# Tuning a nanobody against a YjbQ family protein

The target was a YjbQ family protein from Oscillospiraceae, and the sequence used may be just one domain of it. The binder was a nanobody of 120 residues.

Target sequence: MKFYETKIDCQKNGVHQITDWVRQCIADSGVKSGIAVISAPHTTSGISLTPYMLHDYDLQDVQIQLDVIVPQRVDYTHQFDTPADAAGHTKSAMMGTNTTLIVEDGKPVLGHSQGIFFYEFDGPRLQKCYLSVYSD

Starting nanobody: DVQLVESGGGLVQAGGSLGLSCAASGTTLRAKNQGWYRQAPGKQREMVATSYTEYMWSYADSAKGRFTISRDNAKNTVYLQMNSLKPEDTAVYYCNYRRMTGDGDPVDYWGQGTQVTVSS

The two are predicted to dock like this:
């Protein structure tokens, strides 16, 4: 197993592309065939594979639709922090905080136009993101 | 053609500080992967600090808490501030720019290096 970490200075309710970091780590690992696991172990973070060749506002559509499903309100049971933090917990749980990638030919297998994105549903906040790469 | 020019190396006493800079030409460094690597005599080149974007970075364990990578996109320059220097930090320090091709293969561009010597 090869292990990598990065720090991300997240914007409030921000989306941050991590595709090239993931590609670089897999290349540096020397693993040609296997899997890679991305982890964002934070209560307001999320990881997604979404199109990255669209306009910036298209990358925000995921967050817009999450706000429709999980609105920021004071009626959450978690009320020690802001309403944005409480909604962020639910958004994080819905999106998920990790993903697994197939590694082939020393690269992550991504669909046409797929990028890898790190979400901060509250923030602004300094976050860590982890990547583990395993050979077959 | 991409060119990287390091500066700021020199001789410094243990416990001292030194700032390195790397000016780039032939490309814009905004939102691009730049790093600092070092090579001591008889050792392999190792990563010291990498800035993947304006908001995303990593440090080697030997550098954490002592070194800081930063950018000035207006000057097309990346910096490495080195504090609390130790004799084991003595090495040639290289600036790196890494570009991912359309096939996802990395292409590295290197500067010529700048010597850092830390005396006791």
């Amino acid at each position: 197993m090869k292990f990598y970490e990065t720090k991300i200075d997240c914007q409030k309710n921000g989306v941050h592309q991590i595709t090239d970091w993931v590609r670089q780590c897999i290349a540096d690992s020397g693993v040609k065939s296997g899997i890679a696991v991305i982890s964002a172990p934070h209560t307001t973070s999320g990881i997604s594979l979404t199109p990255y060749m669209l306009h910036d506002y298209d990358l925000q559509d995921v967050q817009i639709q999450l706000d429709v499903i999980v609105p920021q309100r004071v009626d959450y049971t978690h009320q020690f922090d802001t309403p944005a933090d409480a909604a962020g917990h639910t958004k994080s749980a819905m999106m998920g905080t990790n993903t697994t990638l197939i590694v082939e030919d020393g690269k992550p297998v991504l669909g046409h136009s797929q990028g890898i994105f790190f979400y901060e549903f509250d923030g602004p906040r300094l976050q860590k993101c982890y990547l583990s790469v395993y050979s077959d | 053609d991409v060119q990287l020019v390091e500066s700021g190396g020199g001789l410094v006493q243990a416990g001292g500080s030194l700032g390195l800079s790397c000016a780039a030409s032939g490309t814009t460094l905004r939102a691009k992967n730049q790093g600092w690597y070092r090579q001591a005599p008889g050792k392999q080149r190792e990563m010291v600090a990498t800035s993947y974007t304006e908001y995303m970075w990593s440090y080697a364990d030997s550098a954490k808490g002592r070194f800081t990578i930063s950018r000035d996109n207006a000057k097309n320059t990346v910096y490495l501030q080195m504090n609390s220097l130790k004799p084991e930090d003595t090495a040639v320090y290289y600036c790196n720019y890494r570009r991912m091709t359309g096939d996802g293969d990395p292409v590295d561009y290197w500067g010529q290096g700048t010597q850092v010597t830390v005396s006791s």

All structures and outcomes here came from a structure prediction model, not from measurement, and real binding may differ. Residues are numbered sequentially along each chain, with no antibody numbering scheme.

The starting nanobody had no convincing place to sit on the target, so none of its contacts could be trusted. Each trial made one mutation in the binder and compared the result with the parent sequence, meaning the best design up to that point.

## Trial 1: Tyr52 to Phe

Tyr52, in the binder's CDR2 loop, had no known partner on the target. Changing it to Phe kept the aromatic ring and removed the hydroxyl.

The Phe52 form was predicted to grip the target less tightly than the parent sequence. Its position was also uncertain, so no contact could explain the drop. Tyr52 stayed.

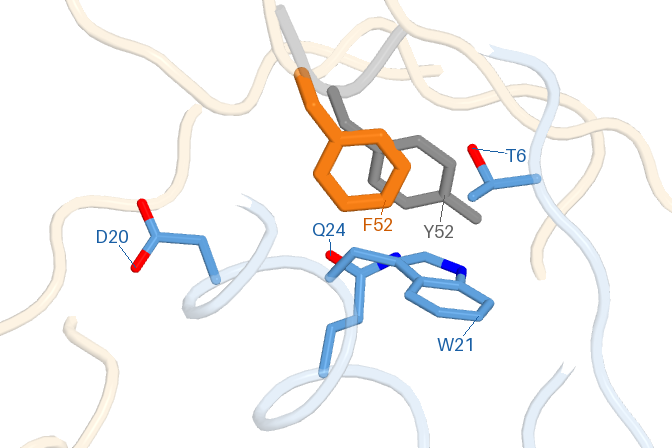
Binder Tyr52 (gray, the old side chain) to Phe (orange, the new one), with target Thr6, Asp20, Trp21 and Gln24 in blue. Only one of the repeated predictions is pictured each time, with dashes for its possible hydrogen bonds; the text counts only contacts that most of the models share.

## Trial 2: Met56 to Val

Met56, also in CDR2, likewise had no reliable contacts. Val replaced its long, flexible side chain with a short, branched one that was still hydrophobic.

By the model's reckoning, the Val56 variant was a weaker binder than the parent sequence, and it was dropped. It found no settled position either. Hydrophobic character alone apparently could not stand in for Met.

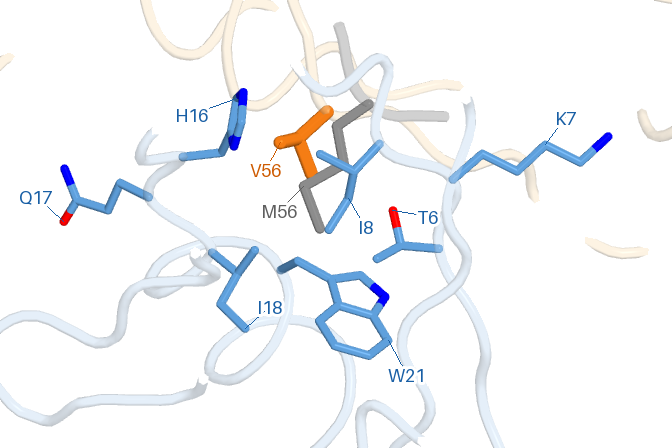
Binder Met56 to Val, with target Thr6, Lys7, Ile8, His16, Gln17, Ile18 and Trp21.

## Trial 3: Trp57 to Thr

What the neighboring Trp57 touched was equally unclear. This mutation traded its large indole ring for the small, polar side chain of Thr.

The binder bearing Thr57 was expected to stick to the target worse than the parent sequence. Losing so much aromatic surface may have mattered, but neither version docked reliably enough to tell. Trp57 was kept.

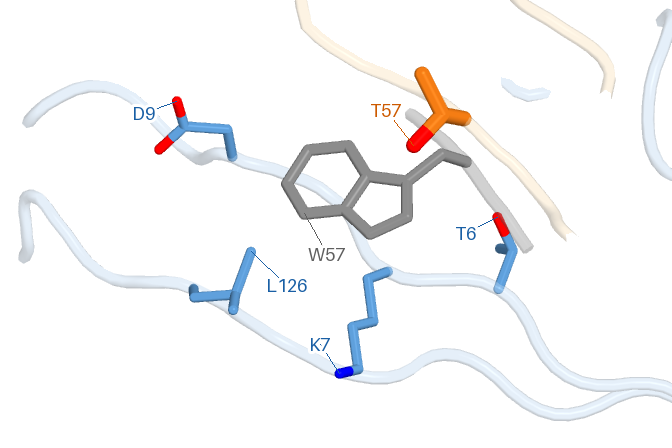
Binder Trp57 to Thr, with target Thr6, Lys7, Asp9 and Leu126.

## Trial 4: Ser58 to Ala

Ser58 of CDR2, with no established partner, became Ala, which is similarly small but lacks the hydroxyl.

The binder's modelled grip stayed about as it was, and its placement remained unresolved. With nothing gained, the parent sequence kept Ser58.

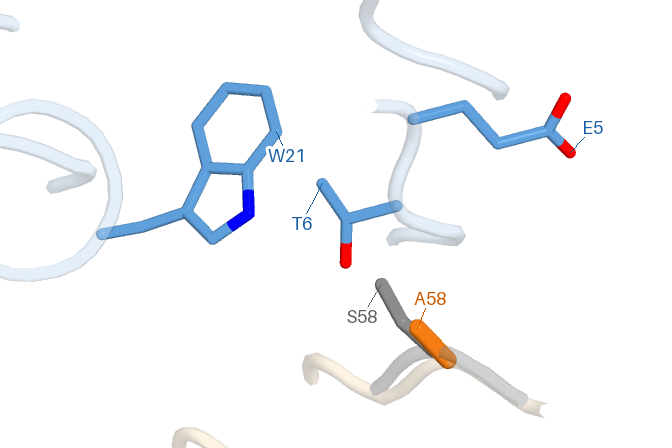
Binder Ser58 to Ala, with target Glu5, Thr6 and Trp21.

## Trial 5: Met56 to Ser

Met56, its surroundings still undefined, was next changed to the small, polar Ser.

In predicted binding, this was a regression from the parent sequence, and it was set aside. No dependable pose emerged. Ser and Val both shortened the side chain, which hinted that reach might matter here.

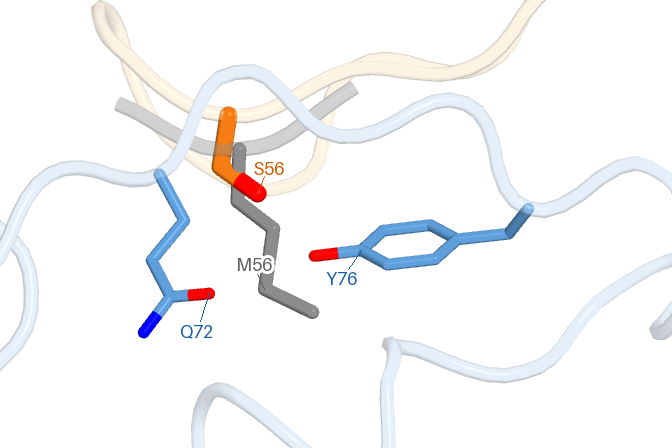
Binder Met56 to Ser, with the old binder laid onto the new pose and target Gln72 and Tyr76 drawn.

## Trial 6: Met56 to Glu

Glu offered nearly the length of Met56 but ended in a negative charge. There were still no trustworthy contacts to judge it against.

The Glu56 form was computed to hold the target less tightly, again without a clear docking site, so Met56 remained. Taken together, the substitutions suggested that this position preferred a side chain both long and nonpolar.

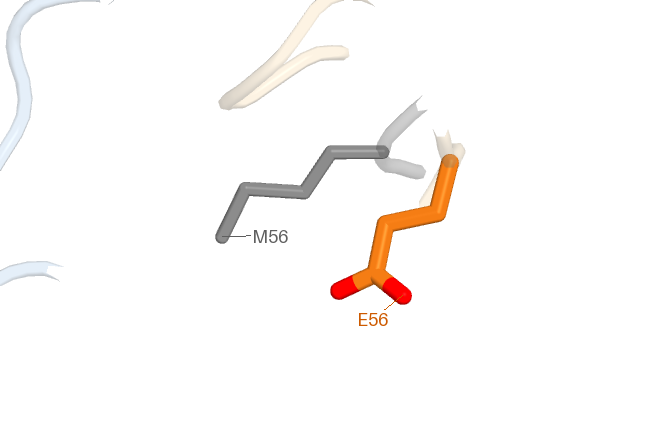
Binder Met56 to Glu, with the old binder laid onto the new pose and no target residue near enough to draw.

## Trial 7: Asp103 to Gly

Asp103 lay in the binder's CDR3 loop, with no identifiable target contact. Gly removed its charge and gave the backbone more freedom.

The model rated the Gly103 variant a weaker binder than the parent sequence, and it was discarded. A floppier loop was one possible cause, though the uncertain structures could not confirm it.

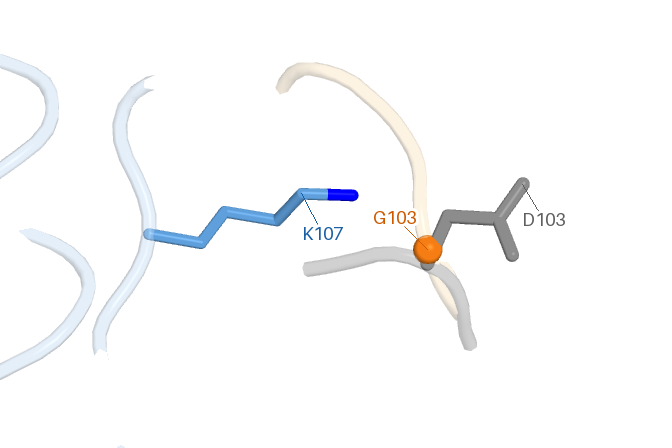
Binder Asp103 to Gly, with target Lys107.

## Trial 8: Tyr52 to Arg

Tyr52, still without a defined partner, was replaced by the long, positively charged Arg.

With Arg52, the binder was predicted to stick less well than the parent sequence. It remained poorly placed, leaving no structural explanation, and the mutation was not kept.

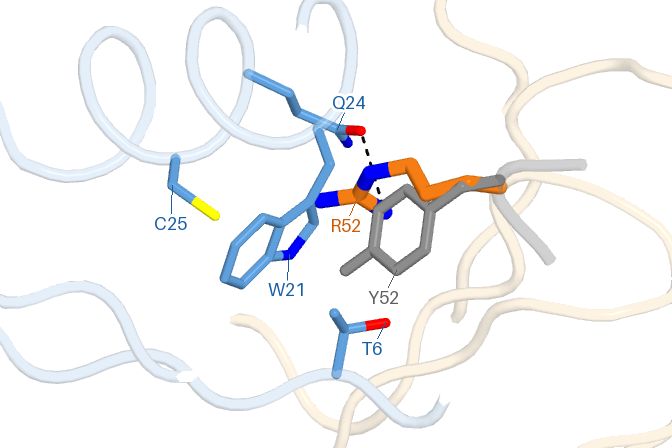
Binder Tyr52 to Arg, with target Thr6, Trp21, Gln24 and Cys25.

## Trial 9: Met100 to Tyr

Met100 in CDR3 had no contacts that could be relied on. Tyr put a rigid ring and a hydroxyl in place of its flexible chain.

The binder's predicted grip was tightened greatly, and the complex now had a well-defined pose. Tyr100 lay against Asp20 and Arg23 on a target helix and hydrogen-bonded to the backbone of Gln24.

A flat ring can rest on the stems of charged side chains while its hydroxyl finds a polar partner. That combination probably suited this exposed helix and helped anchor the binder. The Tyr100 design became the parent sequence.

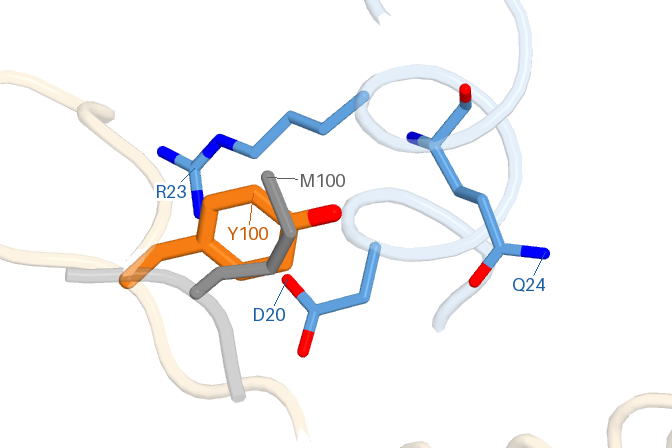
Binder Met100 to Tyr, with target Asp20, Arg23 and Gln24.

## Trial 10: Asp105 to Trp

The binder's Asp105, in CDR3, rested against Lys107 in a target loop and formed a salt bridge with it. The mutation substituted a bulky, neutral Trp.

The computed result was a large regression, and Asp105 was retained. Trp105 still touched target Lys107 and also reached the target's own Asp105, but the salt bridge was gone. In CDR2, binder Trp57 lost its packing on target Lys7 and Leu126 and its backbone hydrogen bond with Lys7, while binder Tyr55 gained a hydrogen bond to the backbone of target Gln17.

The ring seemed a poor substitute for the charge pair, and its bulk may have nudged the whole binder.

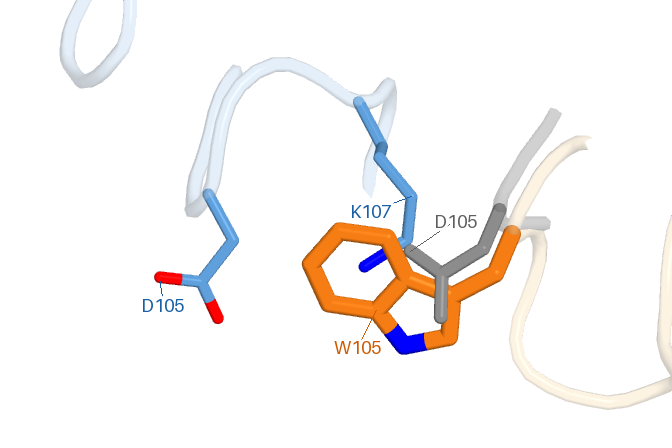
Binder Asp105 to Trp, with the target's Asp105 and Lys107.

## Trial 11: Gly104 to Gln

Gly104 in CDR3 only grazed target Arg23 and Lys107. Gln added a polar side chain there.

The Gln104 form was predicted to grip less tightly than the parent sequence, so Gly104 stayed. The new side chain made no consistent contact with the target. Gly can adopt backbone angles that other residues find costly, and the loop may have depended on that.

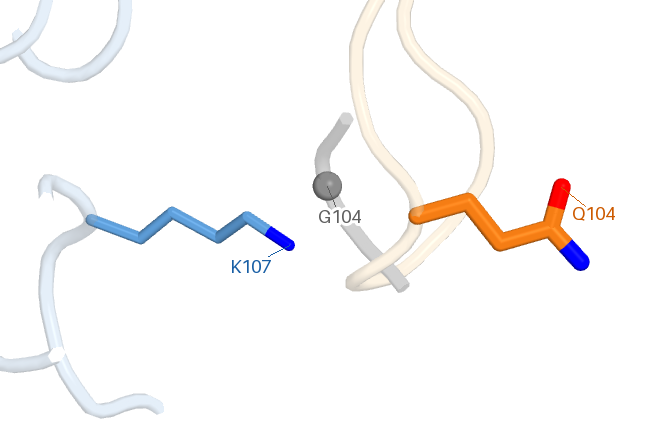
Binder Gly104 to Gln, with the old binder laid onto the new pose and target Lys107 drawn.

## Trial 12: Thr50 to Ile

Thr50 in CDR2 both packed against and hydrogen-bonded to Gln24 on the target helix. Ile is branched like Thr, but larger and entirely nonpolar.

By the model's estimate, the Ile50 variant was a weaker binder, and it was rejected. Ile50 still touched target Gln24 but could not hydrogen-bond to it, and binder Tyr52 lost its bond to the same residue. The Gln amide was probably left short of polar partners.

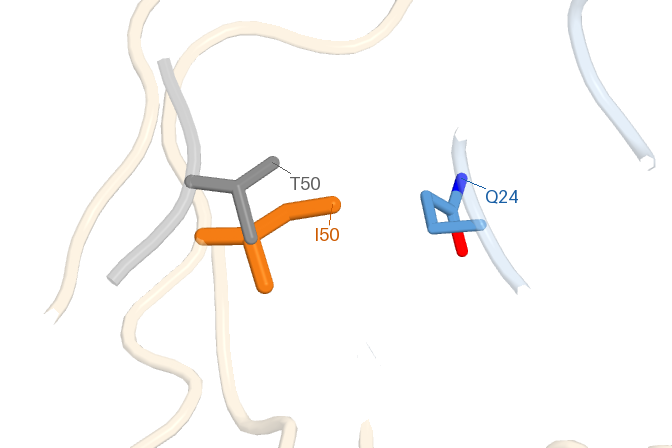
Binder Thr50 to Ile, with target Gln24.

## Trial 13: Trp57 to Tyr

In this pose, binder Trp57 lay across target Lys7, Asp9 and Leu126, all in strands. Its backbone hydrogen-bonded to target Thr6 and to the backbone of Lys7. Tyr offered a smaller aromatic ring.

The binder bearing Tyr57 was expected to stick far worse than the parent sequence, and it went no further. Tyr57 merely brushed target Thr6, and binder Thr50 stopped packing against target Gln24. Although any residue has a backbone, those hydrogen bonds vanished too, suggesting that the broad indole held the main chain in position.

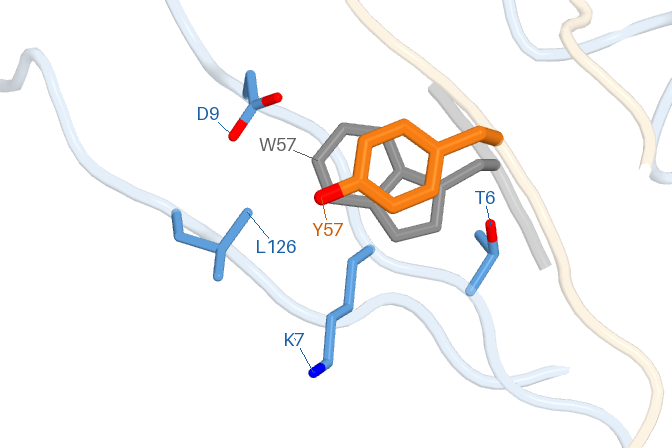
Binder Trp57 to Tyr, with target Thr6, Lys7, Asp9 and Leu126.

## Trial 14: Trp57 to Thr

Trp57 to Thr was tried again, now alongside Tyr100. Thr, a residue common in strands, replaced the ring that covered target Lys7, Asp9 and Leu126.

The modelled grip was loosened sharply, and Trp57 stayed. Thr57 made only glancing contact with target Thr6 and Lys7. Binder Thr50 lost its hold on target Gln24, and the salt bridge from binder Lys64 to target Glu5 broke. A new hydrogen bond from binder Tyr55 to the backbone of target Gln17 did not compensate. A liking for strands apparently could not replace the indole's surface.

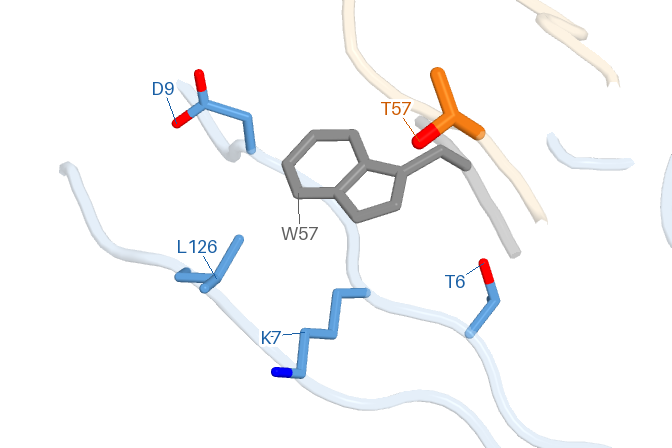
Binder Trp57 to Thr, with target Thr6, Lys7, Asp9 and Leu126.

## Trial 15: Tyr52 to Phe

Binder Tyr52 sat against Asp20, Trp21 and Gln24 of the target helix and hydrogen-bonded to Gln24. The change to Phe from trial 1 was repeated in this setting.

In predicted binding, it was an improvement on the parent sequence. Phe52 gave up the hydrogen bond but kept all the packing. New hydrogen bonds appeared from the binder's framework residue Tyr37 to target Asp28, and from binder Ser58 to target Trp21.

Removing the hydroxyl may have let the surfaces settle together, with Thr50 still there to partner target Gln24. The same mutation had fared worse before Tyr100 arrived, so its value depended on the background. The design with Phe52 and Tyr100 became the parent sequence.

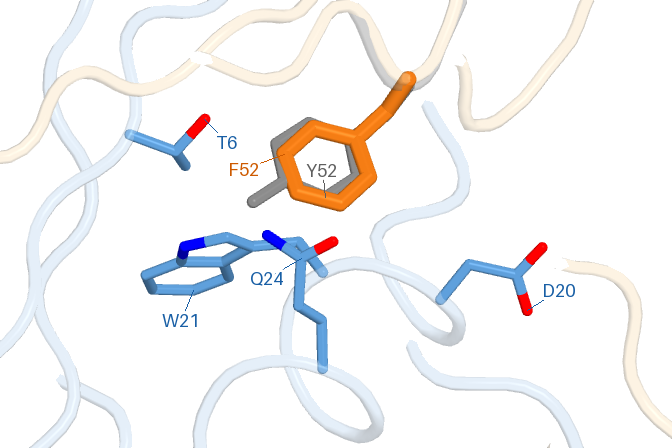
Binder Tyr52 to Phe, with target Thr6, Asp20, Trp21 and Gln24.

## Trial 16: Trp57 to Tyr

With Phe52 in place, Trp57 still covered target Lys7, Asp9 and Leu126 and made its backbone bonds to Thr6 and Lys7. It was again changed to Tyr.

The Tyr57 form was computed to grip far less tightly, and it was dropped. Tyr57 kept only the backbone hydrogen bond to target Thr6. Binder Ser58 lost its bond to the backbone of target Glu5, and binder Tyr37 and Arg98 both let go of target Asp28. Such scattered losses suggested that Trp57 helped orient the entire nanobody.

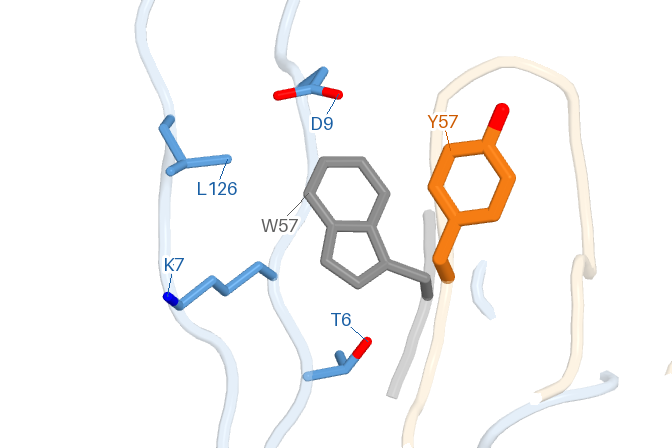
Binder Trp57 to Tyr, with target Thr6, Lys7, Asp9 and Leu126.

## Trial 17: Trp57 to Thr

The same Trp57, seated on the target's strands, was changed to Thr in the Phe52 background.

The model judged the Thr57 variant a much weaker binder than the parent sequence, which stood unchanged. Again only the backbone hydrogen bond to target Thr6 survived at this position. Binder Ser58 lost its bonds to target Glu5 and Thr6, and binder Tyr37 its bond to target Asp28. Neither smaller residue seemed able to span the patch that Trp covered.

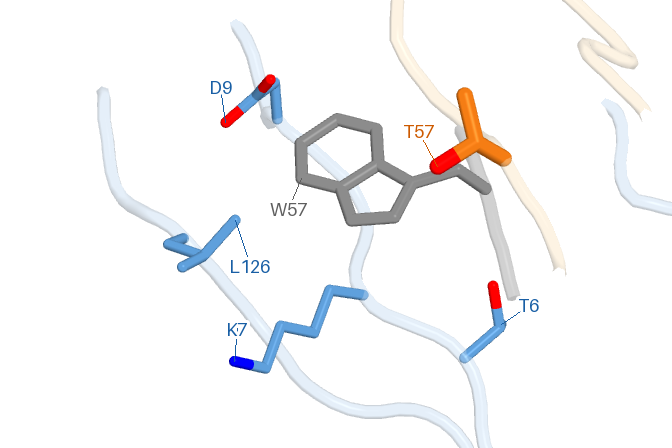
Binder Trp57 to Thr, with target Thr6, Lys7, Asp9 and Leu126.

## Trial 18: Ser58 to Thr

Binder Ser58 hydrogen-bonded to the backbone of target Glu5 and to Thr6 and Trp21, bridging strand and helix. Thr kept the hydroxyl and added a methyl group.

With Thr58, the binder was predicted to stick far worse, so Ser58 was kept. Thr58 only skimmed target Glu5, Thr6 and Gln24. Binder Trp57 lost its backbone bond with target Lys7, and binder Tyr37 and Arg98 lost their links to target Asp28.

The site probably had no room for the methyl. That would fit with the small Ala being tolerated in trial 4, although that test came before the pose was defined.

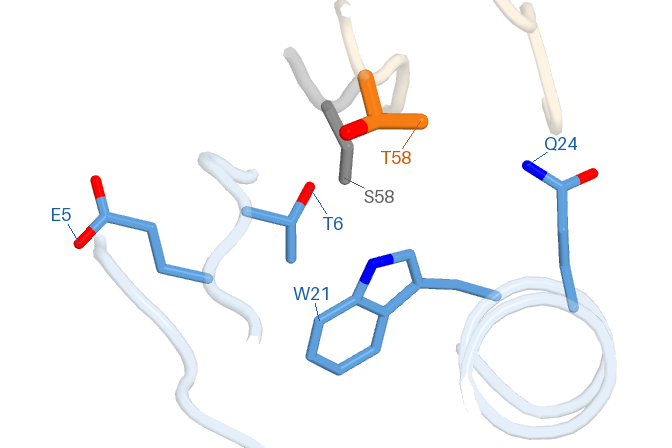
Binder Ser58 to Thr, with target Glu5, Thr6, Trp21 and Gln24.

## The best design

The best design came from trial 15 and carried Met100 to Tyr and Tyr52 to Phe. It had a confidently modelled interface and was predicted to bind far better than the starting nanobody.

Final nanobody: DVQLVESGGGLVQAGGSLGLSCAASGTTLRAKNQGWYRQAPGKQREMVATSFTEYMWSYADSAKGRFTISRDNAKNTVYLQMNSLKPEDTAVYYCNYRRYTGDGDPVDYWGQGTQVTVSS

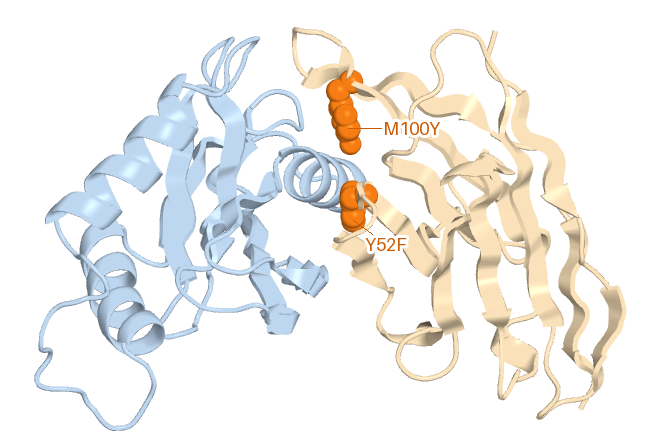
The whole final complex, with the target in pale blue, the binder in pale orange and the side chains that differ from the start as orange spheres.

## What this target wants from a binder

The predictions favored a binder that held the target's Glu5 to Asp9 strand and the neighboring helix together.

Along the strand, CDR2 carried the interface, with binder Tyr55 and Trp57 pairing their backbones with target Asp9 and Lys7. Position 57 favored the full indole of Trp, and position 58 a small side chain such as Ser. Met56 lay against target Thr6, Ile8 and Ile18, a largely nonpolar patch consistent with its early preference for a long, hydrophobic residue.

On the helix, the predictions favored aromatic rings supported by polar contacts. Binder Tyr100 gave the large gain, and Phe52 added to it once Tyr100 was present. Position 50 favored the hydroxyl of Thr, facing target Gln24. Binder Asn33 and Tyr37 hydrogen-bonded to target Asp20 and Asp28 respectively, though neither was varied.

Opposite charges completed the site. Binder Asp105 paired with target Lys107, which also bonded to the backbone of binder Asp103. The untested Lys64 and Arg98 of the binder paired with target Glu5 and Asp28.

The predictions argued against shrinking Trp57, branching at 58, shortening or charging Met56, and putting Arg at 52 or Ile at 50. In CDR3, they disfavored Gly at 103, Gln in place of Gly104, and trading the Asp105 salt bridge for bulk.